Interviewer: How does an antibody grip a surface crowded with arginines, yet interrupted by an aspartate and an exposed phenylalanine? That is the problem posed by this winged helix-turn-helix transcriptional regulator from the Terrabacteria group.

The target sequence: MRVSPDFHEAVELIGKRWTGAIVWALSERSHYFAELTHVVPGLSDRLLSRRLRELESEGVVERNVHAGTPPRVSYALTEKGRALRPAIRELRAWAQRWNGTHS

The starting antibody Fv: VH: DVKLQESGGGLVQPGGSLKLSCAASGFTFSSYDMSWVRQTPEKRLEWVAYIDAEDGDTYYPDTVKGRFTISRDNAKNTLYLQMNSLKEDTAMYYCARDGYYGGQTLPFDVWGAGTTVTVSS VL: DIQMTQSPSSLSASLGGKVTITCKASQDVTILLAWYQHKPGKGPRLLIHYITELAPGIPSRFSGSGSGRDYSFSISNLEPEDIATYYCLQHWDDDTFGGGTKLEIK

The predicted pose of the binder on its target:
Amino acid sequence: MRVSPDFHEAVELIGKRWTGAIVWALSERSHYFAELTHVVPGLSDRLLSRRLRELESEGVVERNVHAGTPPRVSYALTEKGRALRPAIRELRAWAQRWNGTHS
Amino acid sequence: DVKLQESGGGLVQPGGSLKLSCAASGFTFSSYDMSWVRQTPEKRLEWVAYIDAEDGDTYYPDTVKGRFTISRDNAKNTLYLQMNSLKEDTAMYYCARDGYYGGQTLPFDVWGAGTTVTVSS
Amino acid sequence: DIQMTQSPSSLSASLGGKVTITCKASQDVTILLAWYQHKPGKGPRLLIHYITELAPGIPSRFSGSGSGRDYSFSISNLEPEDIATYYCLQHWDDDTFGGGTKLEIK
């Protein structure tokens, strides 16, 4: 059995810096754009925008524009994105067991 | 005081190469994302390169991709731009950083005074 | 690639007056829109980010507004030091500046 292109592409998406953390934060609830930079320490607006554009183009997240002054934009997982929750949960559990020496 | 100082500009022939430097002081250079932005003779501002402080990933617009290379030496507090295959690249070149205030990114919050590159035969 | 259409390209106003500059984006830029002031011989100066938020040390006579694709920048109570060229920037998908607006004070 060879590594399937679908699996490889999924790993390459989730394995990008901060992507797993963003998906995990959104699995808890929707977030406004600016909230995500506070929830994930070290995440700049530029990197956040790149990750969200990638996740949106993959159908994993959706954006919602909220009226106001100034207007606000929030992100939430799509049905496809919510389906990643079990995988992210298992990866987080694995990391805590084997790599979480300072948490 | 936060300061950025570009150098290395000059006159170069089409197809030639030039390497710009940007000396940084007054802040922890290794912690800040850095960019190069140019102002054309028509007074348009164009972003040309970006380097992430955390993972060192680089990004370029299509106009310079494959010809320009941004790099940094954190031990020397210096940002670089290697420019190859020069053509429609005459401009004032600025280095710029992304700042932080109140947990928010401040895009291009500090700029240098610029260095001029002229591509002429 | 996001295009930023800035207008006007130049304008003239009286001291103490108010001016407004606009930028139209080719697509929604979320909240990642900023405004800069550029004077000859210096690098640009960040005035506003997140559409409306003043950068540290910027006086409140500078203001920004807008949503979706349409953004505005205003300077009230014009002072002589406001003579400069002003640029918008979107930084949602890479970085794209508007074409600039040269402000003169008569």

Designer: Every structure and outcome here is computed, not measured. H: and L: mark the antibody's heavy and light chains, each numbered sequentially; unprefixed residues are the target's. Initially, acidic side chains pair with Arg17, Arg46, Arg50, Arg53 and Arg63, while light-chain loops gather around Phe33 and Asp45.

Interviewer: Would L:H91Y with L:D94G, both in CDR-L3, make the binder better?

Designer: Probably, yes; the prediction improves, and this becomes the working design. L:Tyr91 only grazes Arg46, as the histidine did, and L:Gly94 gives up a salt bridge to Arg50. However, the backbones of H:Gly103 and H:Thr105 gain hydrogen bonds to Thr37 and Asp45. The loops may settle better, though neither mutation can take sole credit.

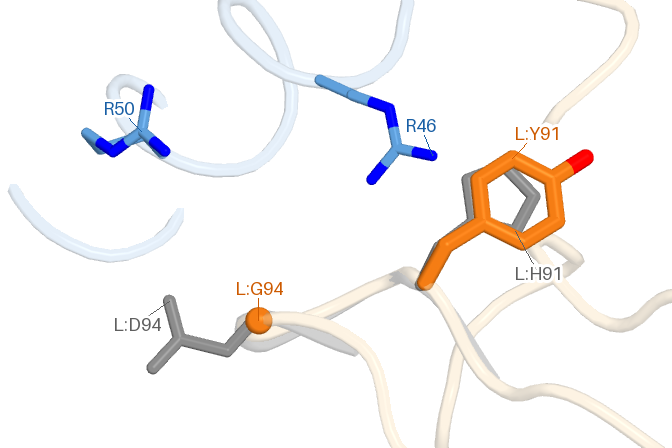
L:H91Y and L:D94G near Arg46 and Arg50, with old side chains gray, new ones orange and target residues blue. Here and below, any dashes link polar atoms that lie close in one sampled model; the description keeps to bonds found in a majority of the models.

Interviewer: Compared with the working design, does L:T30Y with L:W92N improve binding?

Designer: No, predicted binding declines sharply. In CDR-L1, L:Tyr30 still hydrogen-bonds to Arg63 but leaves Phe33, and L:Asp28 loses its Arg63 salt bridge. L:Asn92 preserves backbone hydrogen bonds to Ser49 and Arg53, without tryptophan's broad packing against them and Phe33. Uncovering that phenylalanine is a plausible cost.

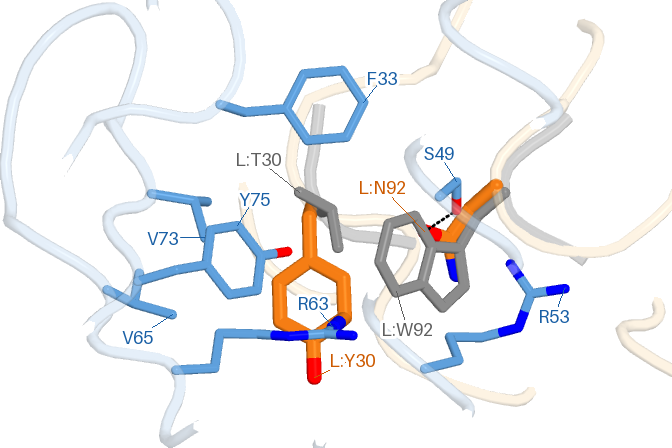
L:T30Y and L:W92N with Phe33, Ser49, Arg53 and Arg63.

Interviewer: What verdict would you give L:Y91D?

Designer: Very unfavourable; the mutant has no reliable predicted pose. Tyrosine's light touch on Arg46 hardly explains that. Perhaps the ring supports neighbouring loops in a way a short carboxylate cannot.

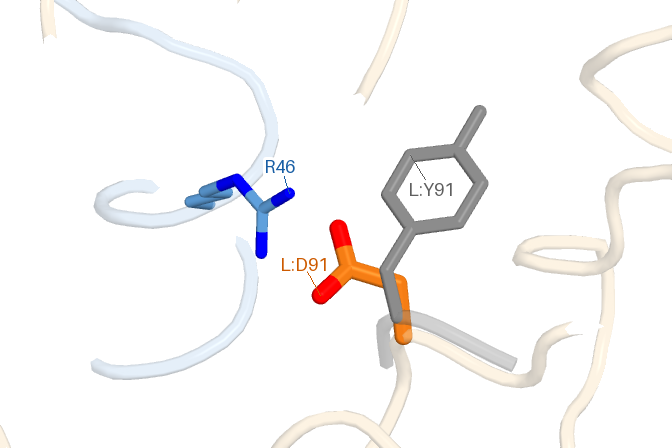
L:Y91D beside Arg46, overlaid on the earlier design's pose.

Interviewer: Would H:Y59N with L:L32N be worth keeping?

Designer: No, expected binding falls steeply, and the pose becomes uncertain. H:Tyr59 in CDR-H2 lies against Arg50 and hydrogen-bonds to it, while L:Leu32 rests on Phe33. Small, polar asparagines would offer less packing surface at both sites.

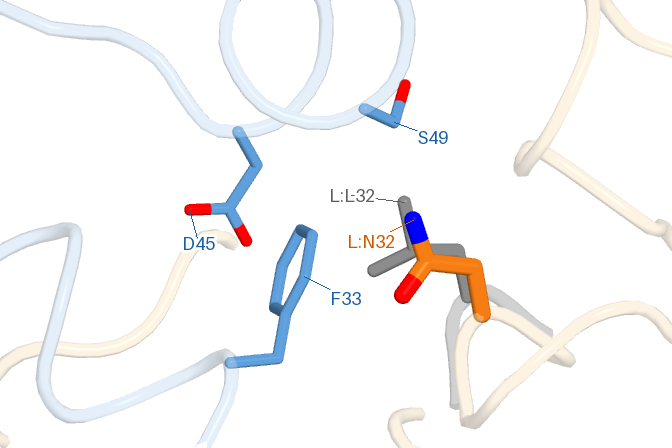
L:L32N with Phe33, Asp45 and Ser49.

Interviewer: Does L:L32I alone show enhanced affinity?

Designer: No, predicted affinity is greatly diminished. Isoleucine still meets Phe33, and L:Ile31 even gains contact with Val73, so the contacts don't explain it. Branching nearer the backbone may fit this spot poorly.

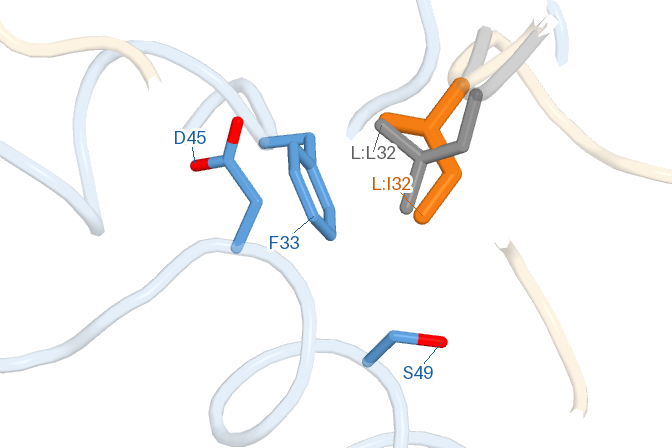
L:L32I with Phe33, Asp45 and Ser49.

Interviewer: Would L:I31W make the binder better?

Designer: Probably not; it looks far worse, with no dependable placement on the target. L:Ile31 sits against Phe33, and the much larger indole may crowd that edge.

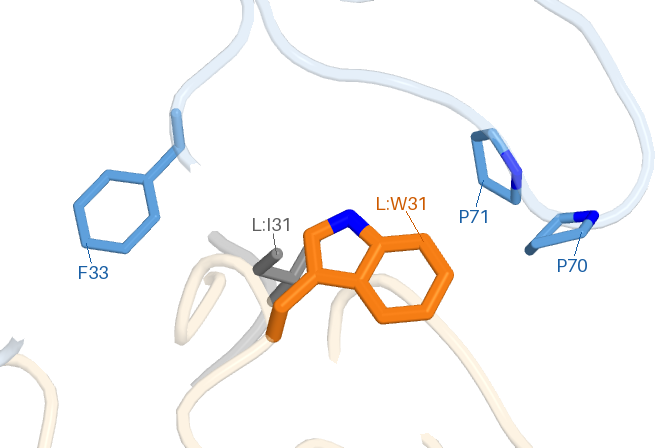
L:I31W with Phe33, Pro70 and Pro71.

Interviewer: Does L:Y50N, in CDR-L2, improve on the working design?

Designer: No, modelled binding drops heavily and the pose is unresolved. L:Tyr50 both lies against Asp45 and hydrogen-bonds to it. Asparagine can donate hydrogen bonds, but may be too short to do so here.

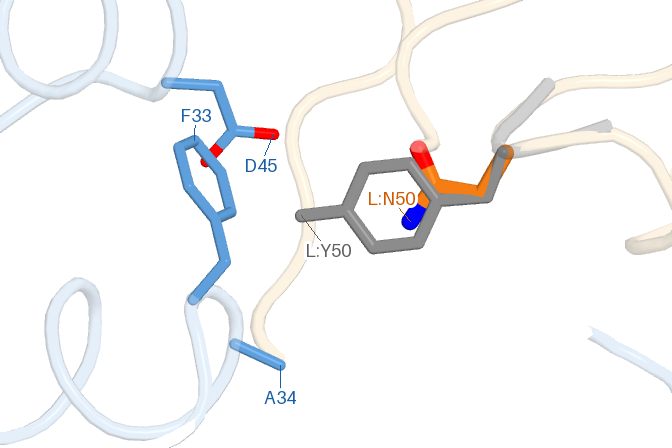
L:Y50N with Phe33, Ala34 and Asp45.

Interviewer: What is your verdict on L:L32G?

Designer: Strongly unfavourable in the prediction, with no trustworthy pose. Glycine removes the side chain that meets Phe33, probably leaving a gap and a looser loop.

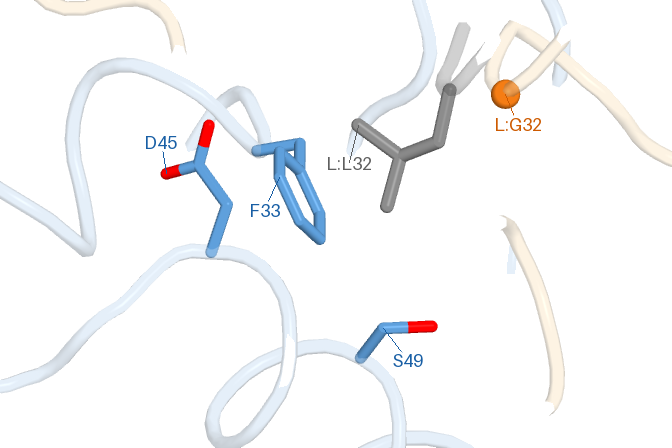
L:L32G with Phe33, Asp45 and Ser49.

Interviewer: Would H:P107G with L:Y50F be worth adopting?

Designer: No, predicted binding declines greatly, and no clear pose emerges. Phenylalanine lacks the hydroxyl that bonds to Asp45. H:Pro107 only brushes Arg46, but may stiffen CDR-H3. Either loss could be responsible.

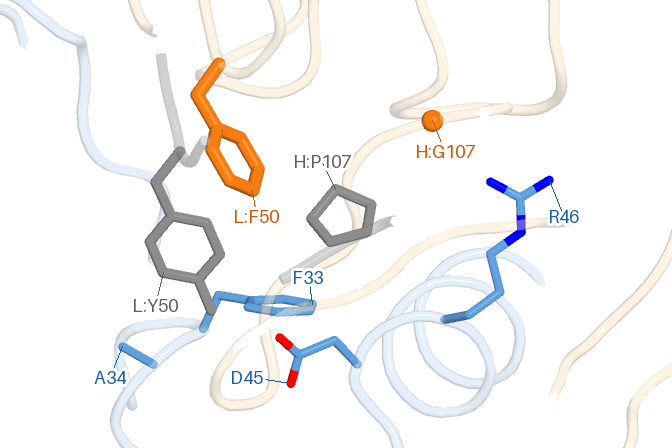
H:P107G and L:Y50F with Phe33, Asp45 and Arg46.

Interviewer: Does H:D33S with H:G103T enhance affinity?

Designer: No, computed affinity is much diminished. In CDR-H1, H:Ser33 loses the aspartate's faint contact with Ser44. H:Thr103 lacks glycine's backbone hydrogen bond to Thr37, and H:Thr105 loses one to Asp45, although H:Tyr101 now meets Gly42. CDR-H3 may need a bend that glycine makes easily, but the pairing leaves that unproven.

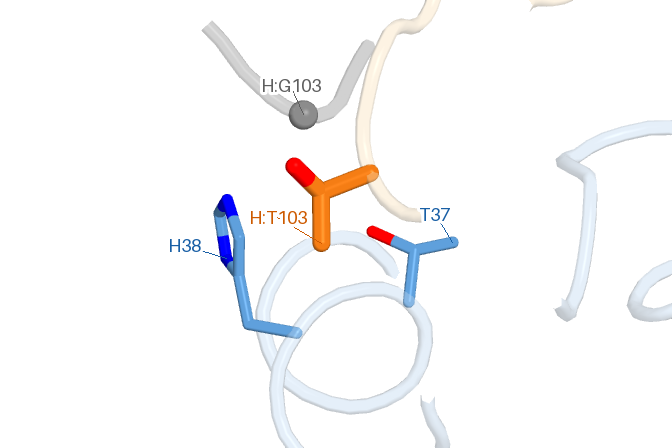
H:G103T with Thr37 and His38.

Interviewer: Would H:P107D with L:T30S make a better binder?

Designer: Probably not; it looks much worse, and its placement is uncertain. Serine lacks the methyl of L:Thr30, which contacts Phe33 and Val73 while hydrogen-bonding to Arg63. Replacing the proline near Arg46 may also loosen CDR-H3.

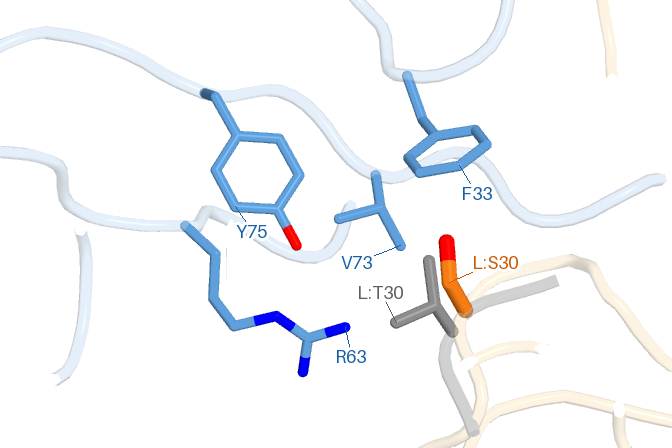
L:T30S with Phe33, Arg63 and Val73, overlaid on the earlier design's pose.

Interviewer: Does H:T105N with H:F108W, both in CDR-H3, improve binding?

Designer: Yes, predicted binding improves, and both enter the working design. H:Asn105 bonds to the Asp45 side chain, replacing threonine's backbone-mediated bonds. H:Trp108 lies against Arg46 as phenylalanine did, and L:Tyr91 now packs there too. H:Gly103 shifts its hydrogen bond from Thr37 to His38. An amide suits a carboxylate and an indole suits a guanidinium, so either mutation could be helping.

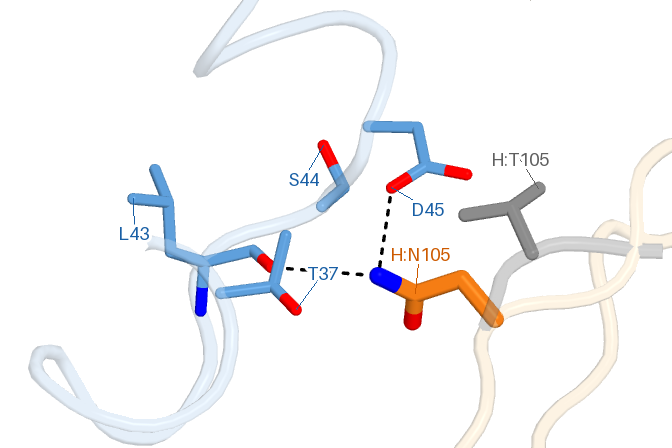
H:T105N with Thr37, Leu43, Ser44 and Asp45.

Interviewer: How do you judge L:L32E with L:W92Y?

Designer: Very unfavourable; the prediction finds no convincing pose. L:Leu32 now touches Asp45 as well as Phe33, so glutamate risks charge repulsion. Tyrosine also offers less surface than tryptophan to Phe33, Ser49 and Arg53.

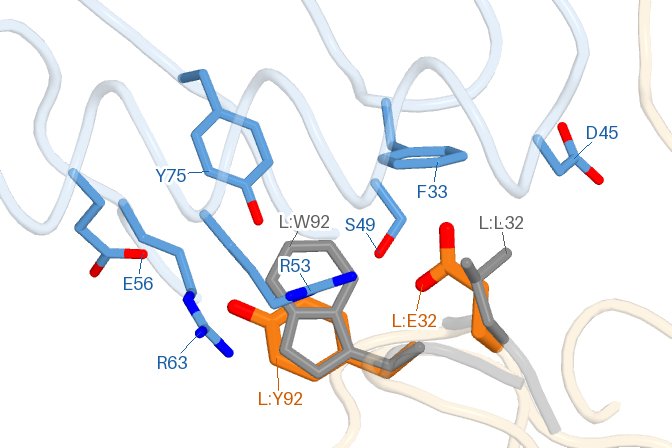
L:L32E and L:W92Y with Phe33, Asp45 and Arg53, overlaid on the earlier design's pose.

Interviewer: Would L:L32I with L:Y91E be worth keeping?

Designer: No, expected binding declines severely. L:Glu91 trades ring packing for a salt bridge to Arg46 and adds a backbone hydrogen bond to Ser49, while L:Ile32 keeps Phe33 but loses Asp45. Isoleucine already fared badly alone, so we learn only that the new bonds fail to rescue it.

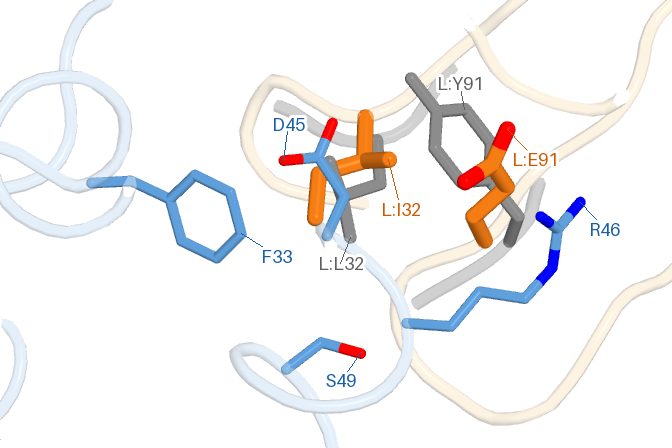
L:L32I and L:Y91E with Phe33, Asp45, Arg46 and Ser49.

Interviewer: Does L:L32M show enhanced affinity?

Designer: No, modelled affinity is far lower. Methionine keeps both Phe33 and Asp45, but L:Thr30 leaves Phe33, L:Tyr91 stops packing against Arg46, and H:Gly103 loses its His38 bond. Leucine's particular shape seems to hold its neighbours in place.

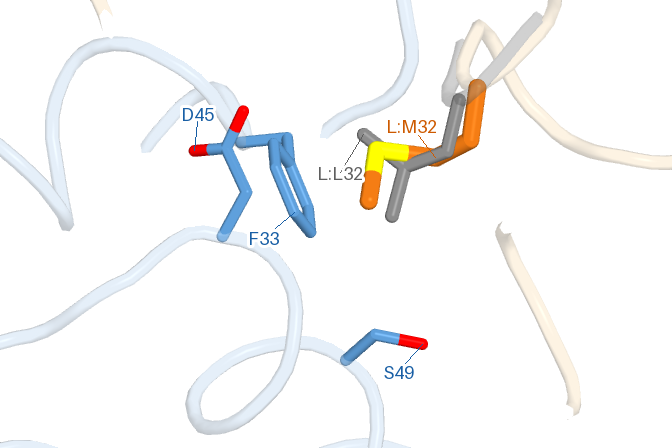
L:L32M with Phe33, Asp45 and Ser49.

Interviewer: Would L:D93Q make the binder better?

Designer: Probably not; it looks about unchanged, so aspartate stays. Glutamine still lies against Arg53 without the salt bridge, suggesting that this charge pair adds little.

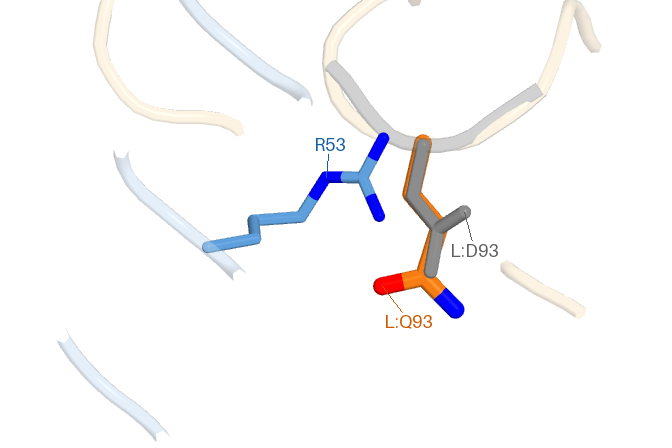
L:D93Q beside Arg53.

Interviewer: Does L:T30D improve on the working design?

Designer: Yes, predicted binding improves, and it is carried forward. L:Asp30 keeps Phe33 but exchanges Val73 and the Arg63 hydrogen bond for packing and a hydrogen bond with Tyr75. L:Trp92 also reaches Tyr75, though H:Gly103 loses its His38 bond. The gain plausibly comes from engaging that tyrosine, whose hydroxyl suits a carboxylate.

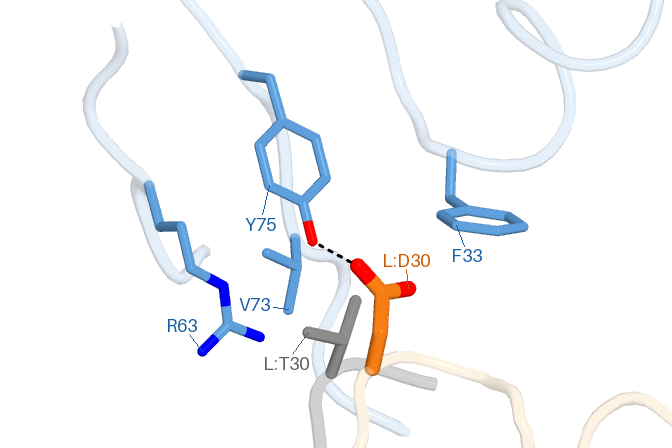
L:T30D with Phe33, Arg63, Val73 and Tyr75.

Interviewer: What verdict would you give L:Y50H?

Designer: Neutral; predicted binding is roughly flat, so tyrosine stays. Histidine keeps the Asp45 hydrogen bond with less packing, while H:Asn105 switches to that residue's backbone and touches Ser44. Given the asparagine result, a ring bearing a donor seems to be what matters.

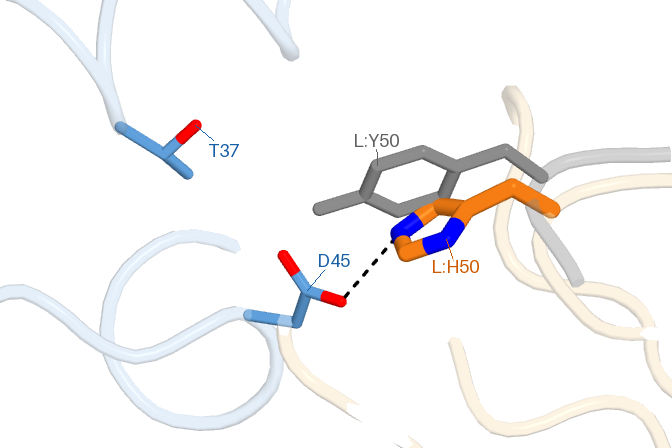
L:Y50H with Thr37 and Asp45.

Interviewer: Which design comes out best overall?

Designer: The one carrying H:T105N, H:F108W, L:T30D, L:H91Y and L:D94G. It is predicted to bind far better than the start, with a confidently modelled interface.

Its sequence: VH: DVKLQESGGGLVQPGGSLKLSCAASGFTFSSYDMSWVRQTPEKRLEWVAYIDAEDGDTYYPDTVKGRFTISRDNAKNTLYLQMNSLKEDTAMYYCARDGYYGGQNLPWDVWGAGTTVTVSS VL: DIQMTQSPSSLSASLGGKVTITCKASQDVDILLAWYQHKPGKGPRLLIHYITELAPGIPSRFSGSGSGRDYSFSISNLEPEDIATYYCLQYWDGDTFGGGTKLEIK

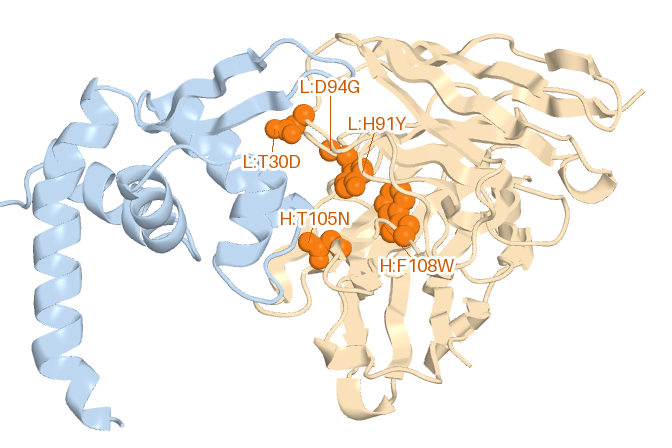
The final complex, with the target pale blue, the binder pale orange and side chains that differ from the start as orange spheres.

Interviewer: So what does this target want from a binder?

Designer: The predictions favour closely fitted packing around Phe33, from L:Ile31, L:Trp92 and especially L:Leu32, with L:Asp30 bonding to Tyr75. At Asp45 they favour hydrogen-bond donors: H:Asn105, and tyrosine or histidine at L:50. Arg46 suits the rings of H:Tyr50, L:Tyr91 and H:Trp108 alongside the charges of H:Asp98 and L:Asp95. Acidic CDR-H2 residues meet Arg17, H:Tyr59 covers Arg50, and L:Asp28 pairs with Arg63, whereas the salt bridges from L:93 and L:94 appear dispensable.

They argue against replacing L:Leu32, even conservatively, putting tryptophan at L:31, or putting asparagine at L:50. With less certainty, since those mutations come in pairs, they favour retaining L:Trp92, H:Gly103 and H:Pro107. Even among so many arginines, they give no support to trading a well-placed ring for another acid.